Researcher: The target is the growth inhibitor PemK from Dyadobacter, possibly one domain of it: MSLGDHFPESFREEFVERNIEVGCVIRLFVNWTIPPKEKRFVIVAIGEDYVSLAMVLINTRVNEHVNFSDELRSLHIPVDSAGREYLHHNSYIDCTDLHEESMSHIRTVLQSDSSNYLGKMNEEDLAKVHRLIMVSKTIKPYKKKKFGF

The starting design is a 63-residue minibinder: MTEKEKEAKEFLEGLIARGAAIFEAVKKALQSKDGSSDEALEEILRSLRSFIHLLKFVLSYFQ

In silico complex, binder last:
Amino acid sequence: MSLGDHFPESFREEFVERNIEVGCVIRLFVNWTIPPKEKRFVIVAIGEDYVSLAMVLINTRVNEHVNFSDELRSLHIPVDSAGREYLHHNSYIDCTDLHEESMSHIRTVLQSDSSNYLGKMNEEDLAKVHRLIMVSKTIKPYKKKKFGF
Amino acid sequence: MTEKEKEAKEFLEGLIARGAAIFEAVKKALQSKDGSSDEALEEILRSLRSFIHLLKFVLSYFQ
């Protein structure tokens, strides 16, 4: 139970709508990891139809088995936890892929538990993320085109 | 903005600043722990961050 659960639901709905934007950092449960677990993501683009959005993953480590090449490893941005409200530990922003998610799912996650909103990435960090996405060769072209990269 | 609203806004800004300072202090304490995660400190960080975010949301009504 988070402190946010003590506010009226309509208040939480407005909180959610105001905070879903590019640069927003969120916690999501994902089924595609082994084991399934919660992961931190930053929203990097919202689709033109406002139905879908693109995110990049934030991890505390770079998995060397998955990121086996210099190219893959170079697409990770190290970030210190000091001064970054969305981090408890020094981390890496993983720009090797775009993770697509539905806007409605994100609203549901944040409305059910406002502590899943972790804060906002500063403009300097977000610019670095966008730059790596733009030059990435590991992100499928159709994803880049869909989200304006 | 009334004098009461101005005073409330300034008080709220002060609470947010104090909360942020405590959050960073707890984070530093967590990171100085030898090789392990402290679940109590992690939960304190999570709760305090959420509290600060809700205070910032209330503050937005004064801007």

Where does it sit?

Modeller: Its two helices cover the target's loop from Ser81 to His89, the stretch from Asp113 to Leu118, and a hydrophobic patch of Leu3, Phe7, Phe11 and Phe15. All structures and binding changes here are computed by a model, not measured. Each mutant alters the binder and is compared with the working design, the best so far.

Researcher: How does His53 to Asn alter the interaction?

Modeller: It is predicted to diminish sharply. His53 lies against the target's Phe15, Glu85, Tyr117 and Leu118, hydrogen bonding to Glu85 and the Tyr117 backbone. The mutant has no reliable pose, so perhaps this design depends on the ring's contacts.

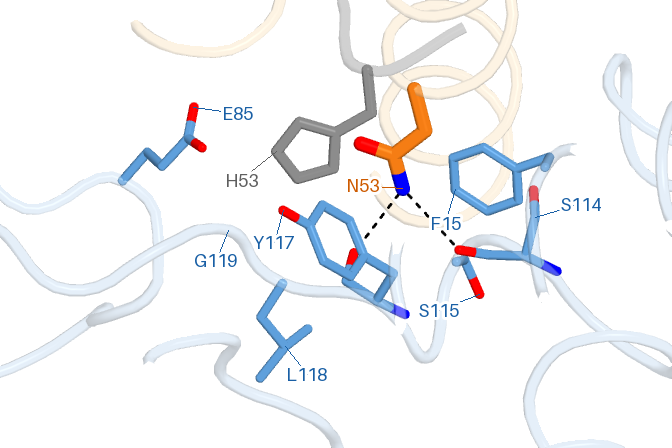
His53 to Asn near the target's Phe15, Glu85 and Tyr117, with the old side chain gray, the new orange and target residues blue. Dashes in these pictures mark polar contacts in a single prediction; only those that persist from model to model count as bonds in the text.

Researcher: Is Lys27 to Arg with Phe57 to Met a stronger binder?

Modeller: No, it is predicted to be far weaker, with no dependable placement. Lys27 hydrogen bonds to the target backbone at Ser81, Arg84 and Leu87, while Phe57 rests on Phe11, Glu14, Phe15 and Arg18. Either swap could be responsible.

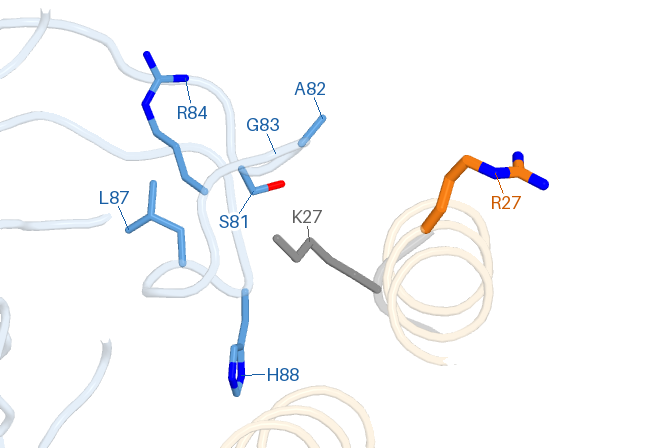
Lys27 to Arg, overlaid on the earlier pose, beside the target's Ser81, Arg84 and Leu87.

Researcher: True or false: Phe51 to Leu would favor binding.

Modeller: True, as modelled, and it joins the working design. The contacts don't explain why: Phe51 touches the target's Leu3, leucine finds no steady partner, and the binder's Lys56 loses its salt bridge to Glu85.

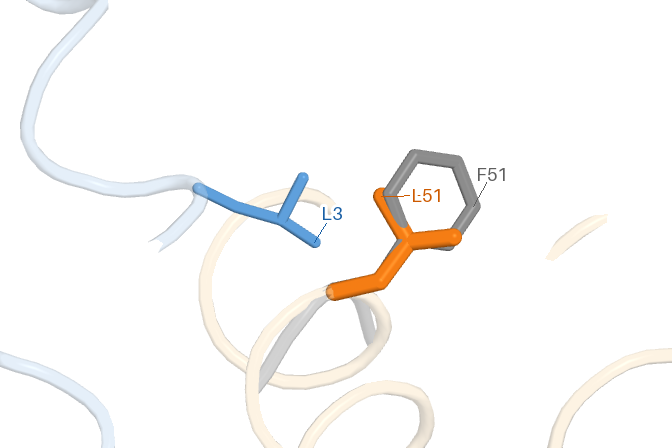
Phe51 to Leu beside the target's Leu3.

Researcher: Any binding penalty from Lys27 to Gln with Tyr61 to Trp?

Modeller: Yes, a predicted penalty. Glutamine keeps the backbone hydrogen bonds but loses the charge and the contact with the target's His88. Tryptophan trades a hydrogen bond to the target's Glu14 for packing against Phe11. Either loss may matter.

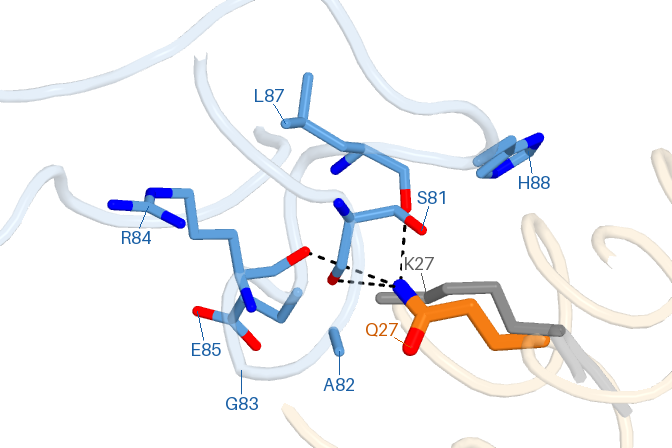
Lys27 to Gln near the target's Ser81, Arg84, Leu87 and His88.

Researcher: Would Lys27 to Tyr with Arg46 to Ser bind more weakly or more strongly?

Modeller: Much more weakly, the model suggests, and the pose is uncertain. Serine removes a positive charge near the target's Arg27, but tyrosine may fit poorly where lysine meets the loop backbone. Their effects can't be separated.

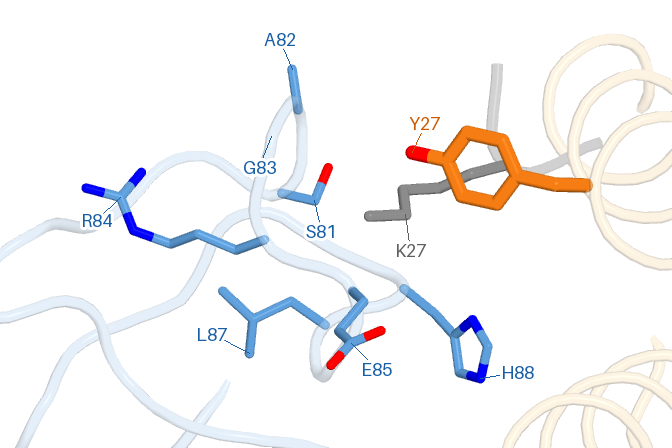
Lys27 to Tyr beside the target's Ser81, Arg84 and Leu87.

Researcher: What do Phe23 to Asn and Phe57 to Tyr do to the interaction?

Modeller: They greatly diminish it in the prediction, leaving no trustworthy pose. One removes a ring lying against the target's Glu85; the other adds a hydroxyl near Phe11 and Phe15. Both plausibly disturb packing.

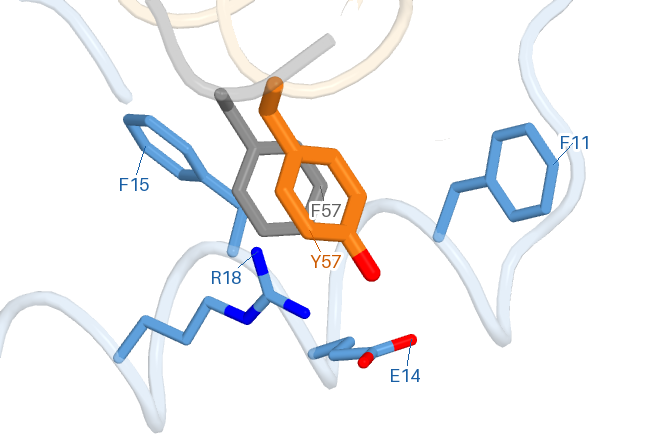
Phe57 to Tyr among the target's Phe11, Glu14, Phe15 and Arg18.

Researcher: Does Arg49 to Lys make a stronger binder?

Modeller: No, a far weaker one is expected, with no settled pose. Arg49 hydrogen bonds to the target's His88 and Glu85 backbone and leans on Leu118. Lysine keeps the charge, so charge alone seems insufficient here.

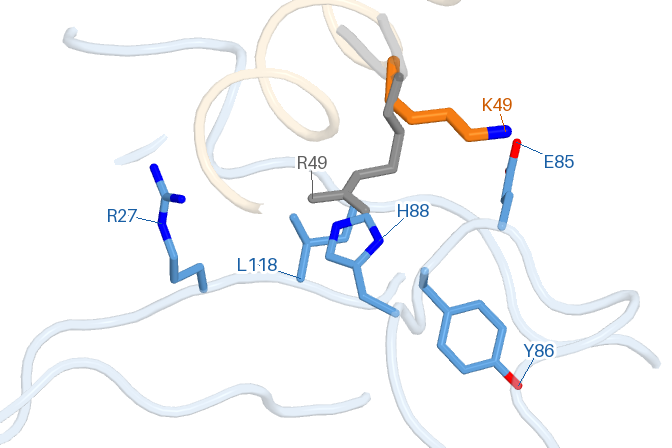
Arg49 to Lys near the target's Glu85, His88 and Leu118.

Researcher: True or false: Glu24 to Lys with Arg46 to Leu would favor binding.

Modeller: False; the pair is predicted to disfavor it. Glu24 hydrogen bonds to the target's Gly83 backbone, and lysine cannot accept such a bond. Leucine removes the like charge near Arg27, but without a reliable pose, blame stays unassigned.

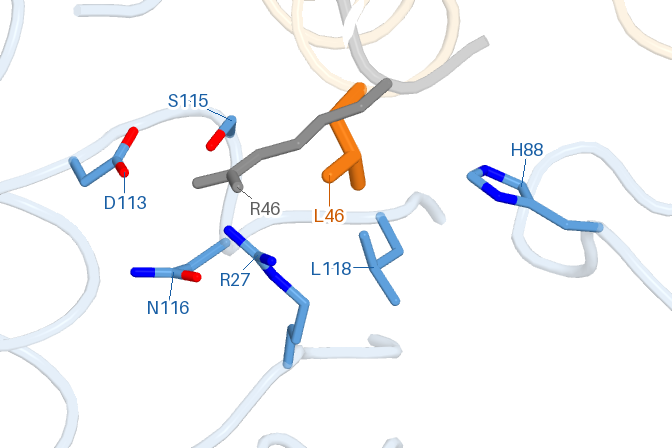
Arg46 to Leu near the target's Arg27, Asp113 and Ser115.

Researcher: Any penalty from Ser50 to Asp with Lys56 to Arg?

Modeller: None; it's a predicted bonus, and both are carried forward. Ser50 merely touches the target's Ser115, whereas aspartate hydrogen bonds to Ser114 and the Leu3 backbone, despite nearby Asp113. Arg56 forms a salt bridge with Glu85, which lysine only grazes. Either could supply the gain.

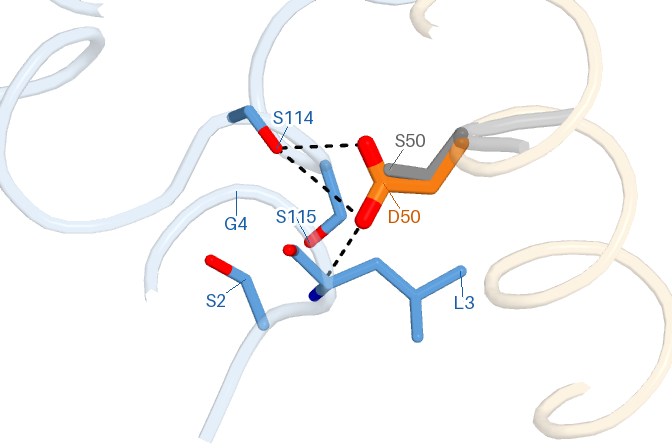
Ser50 to Asp beside the target's Leu3, Ser114 and Ser115.

Researcher: Weaker or stronger with Glu24 to Ala, Leu30 to Phe and Leu45 to Ile?

Modeller: Much weaker, by the prediction. Phe30 reaches the target's His88 as well as His89, and Ile45 still meets His88. But alanine loses the Gly83 bond, and the binder's Glu42 loses its bonds to both histidines. Added packing apparently cannot compensate.

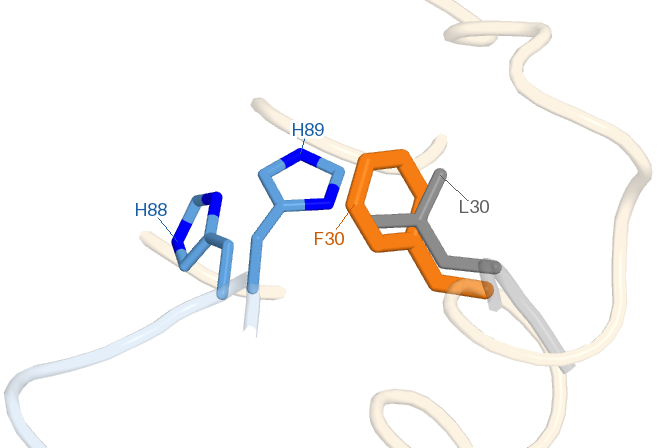
Leu30 to Phe beside the target's His88 and His89.

Researcher: How does Arg49 to Asn change the interaction?

Modeller: It leaves predicted binding about unaltered, so arginine stays. Asparagine gives up the target's Glu85 and His88 but bonds to the Leu118 backbone, while the binder's Arg46 gains Glu38 and Asn116 as partners. These may offset the losses, so arginine isn't indispensable.

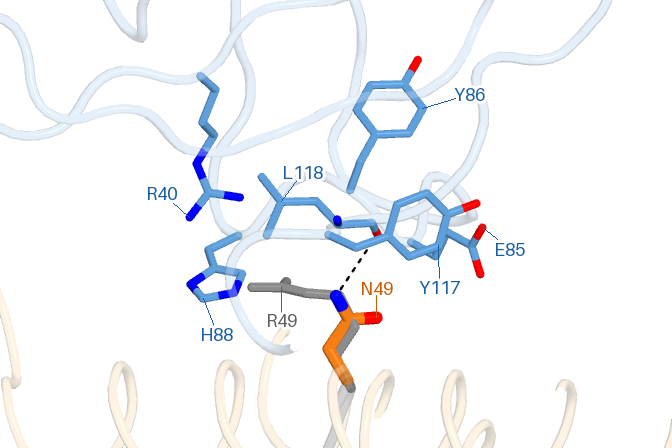
Arg49 to Asn near the target's Glu85, His88 and Leu118.

Researcher: Is the mutant with Leu45 to Phe, Arg46 to Glu and Leu54 to Ile stronger?

Modeller: No, it is computed to be far weaker, although Glu46 forms a salt bridge with the target's Arg27. Phe45 still touches His88, but Ile54 loses Phe15, and the binder's Glu24, Lys27 and Leu30 all shed loop contacts. Disturbing that loop may outweigh the charge pairing.

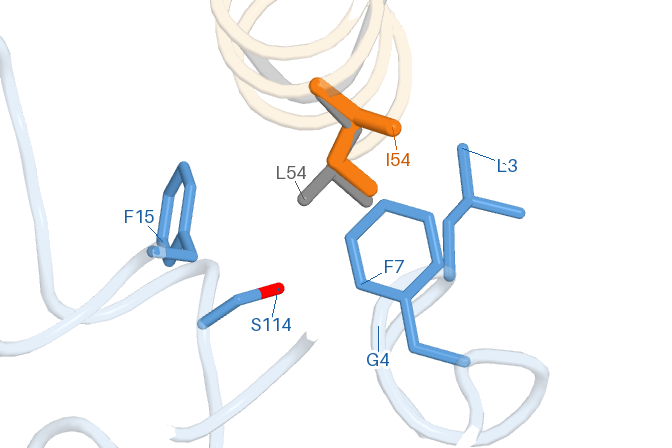
Leu54 to Ile near the target's Leu3, Phe7 and Phe15.

Researcher: True or false: Ser36 to Glu with Leu51 to Ile would favor binding.

Modeller: True, in the model, and both enter the working design. Position 36, in the binder's loop, has no steady partner either way, and position 51 now touches the target's Leu3 with either side chain. The contacts leave the gain unexplained.

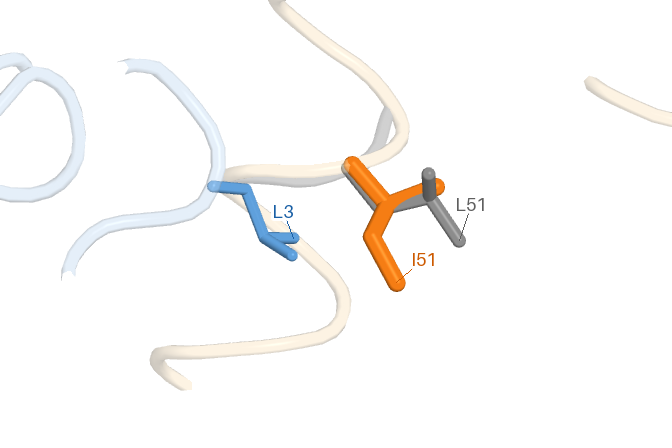
Leu51 to Ile beside the target's Leu3.

Researcher: Any penalty from Glu42 to His?

Modeller: Yes, one is predicted. Glutamate hydrogen bonds to the target's His88 and His89; histidine lies against both but bonds only to His88. A carboxylate probably suits this pair better.

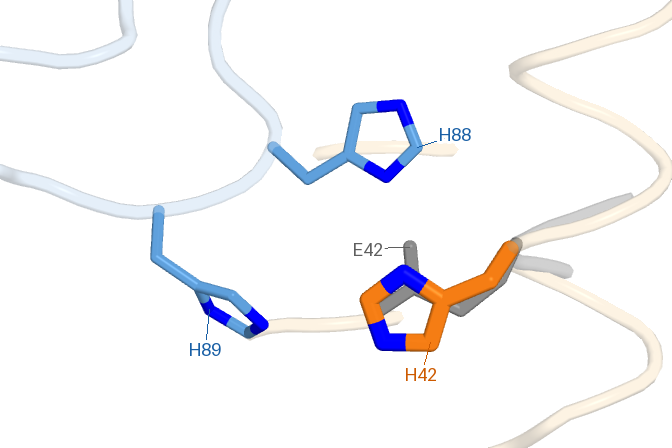
Glu42 to His beside the target's His88 and His89.

Researcher: Would Lys27 to Arg, Glu42 to Lys and Leu45 to Gln bind more weakly or more strongly?

Modeller: Far more weakly, the model expects, with no convincing pose. All three positions contact the target's His88, so charge reversal, lost hydrophobic packing and a bulkier basic group could each contribute.

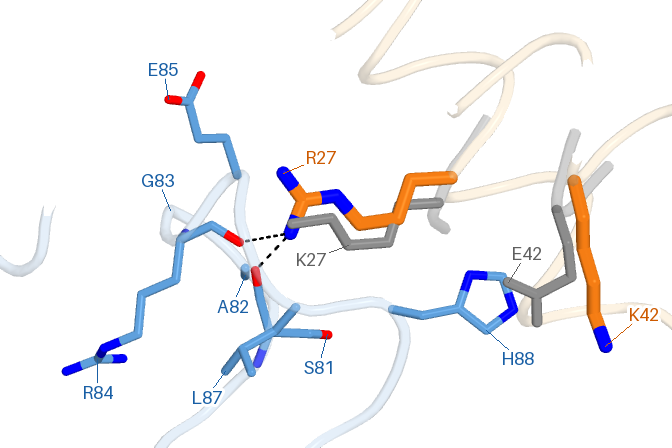
Lys27 to Arg and Glu42 to Lys near the target's Ser81, Arg84 and His88.

Researcher: How do Gln31 to Arg, Arg46 to Thr and Phe57 to His alter the interaction?

Modeller: Predicted binding falls steeply, and the placement is unreliable. Gln31 bonds to the target's Ser81 and His88 backbone. Arg46 by now forms salt bridges with Glu38 and Asp113, which threonine cannot, and histidine brings polarity to the phenylalanine patch. No single cause is isolated.

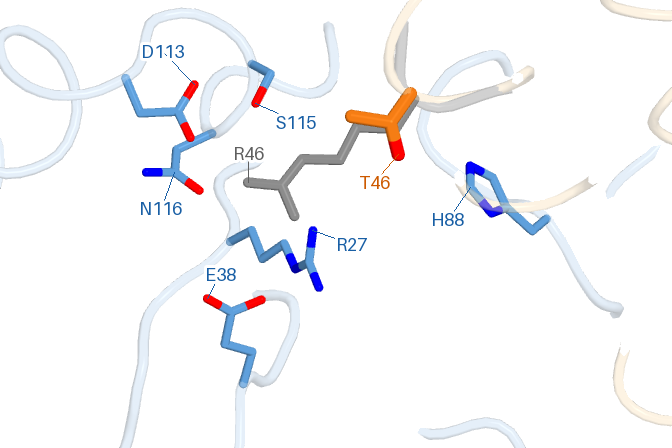
Arg46 to Thr, overlaid on the earlier pose, near the target's Arg27, Glu38 and Asp113.

Researcher: Do the binder's Arg18 to Ser, Gln31 to Asn and His53 to Asn make it stronger?

Modeller: Yes, stronger as predicted, and all three are kept. Position 18 has no steady contact before or after. Asn31 trades the target's Ser81 for His89, keeping the His88 backbone bond. Asn53 retains only Tyr117, while the binder's Arg49 gains a salt bridge with Glu85. That may cover for the histidine, whose replacement fares badly in the starting design, but the credit can't be divided.

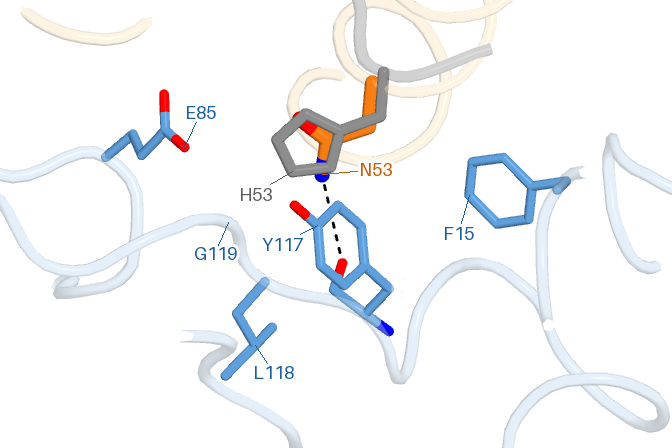
His53 to Asn near the target's Phe15, Glu85 and Tyr117.

Researcher: True or false: Leu54 to Ile would favor binding.

Modeller: False; predicted binding is about the same, so leucine stays. Isoleucine keeps the target's Leu3 and Phe7 and loses Phe15, a contact that seems dispensable here.

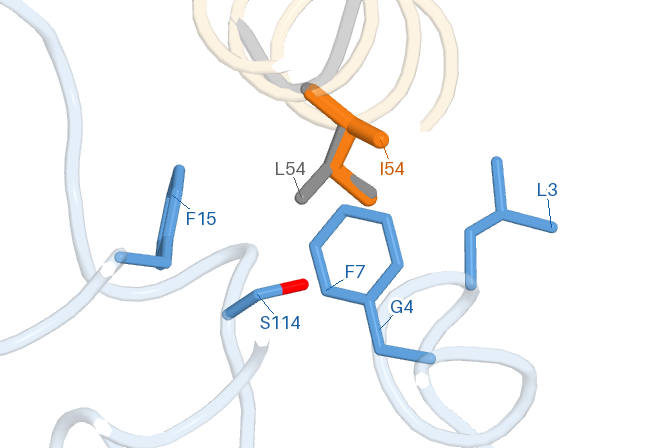
Leu54 to Ile among the target's Leu3, Phe7 and Phe15.

Researcher: Which design is best overall?

Modeller: The working design, which carries Ser18, Asn31, Glu36, Asp50, Ile51, Asn53 and Arg56. It has a confidently modelled interface and far better predicted binding than the start: MTEKEKEAKEFLEGLIASGAAIFEAVKKALNSKDGESDEALEEILRSLRDIINLLRFVLSYFQ

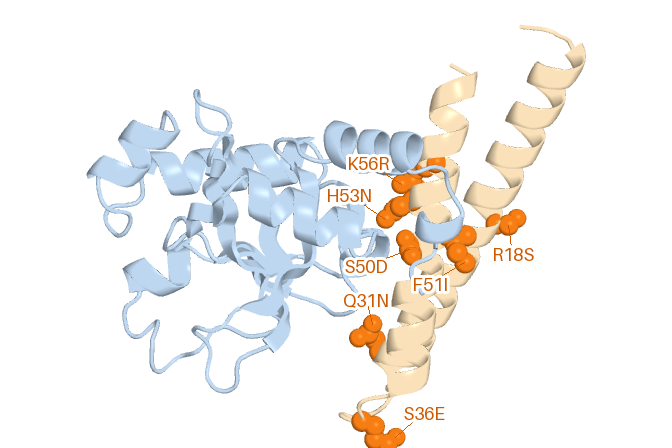
The final complex, with the target pale blue, the binder pale orange and side chains differing from the start as orange spheres.

Researcher: What does this target want from a binder?

Modeller: The predictions favor polar partners along the target's loop: Lys27 and Glu24 for its backbone, Glu42 and Asn31 for His88 and His89, and Arg49 and Arg56 for Glu85, with Phe23, Leu30 and Leu45 packing alongside. Nearby, Arg46 pairs with the target's Glu38 and Asp113, Asp50 bonds to Ser114, and Asn53 bonds to the Tyr117 backbone. The hydrophobic patch suits an aliphatic residue at binder position 51, leucine or isoleucine at 54, and Phe57.

They disfavor histidine at 42, lysine at 49, though asparagine is tolerated there, and Asn53 without the later swaps. Every mutant replacing Glu24, Lys27, Leu45, Arg46 or Phe57 fares worse, but always with other swaps present, so keeping those residues is prudent rather than proven necessary.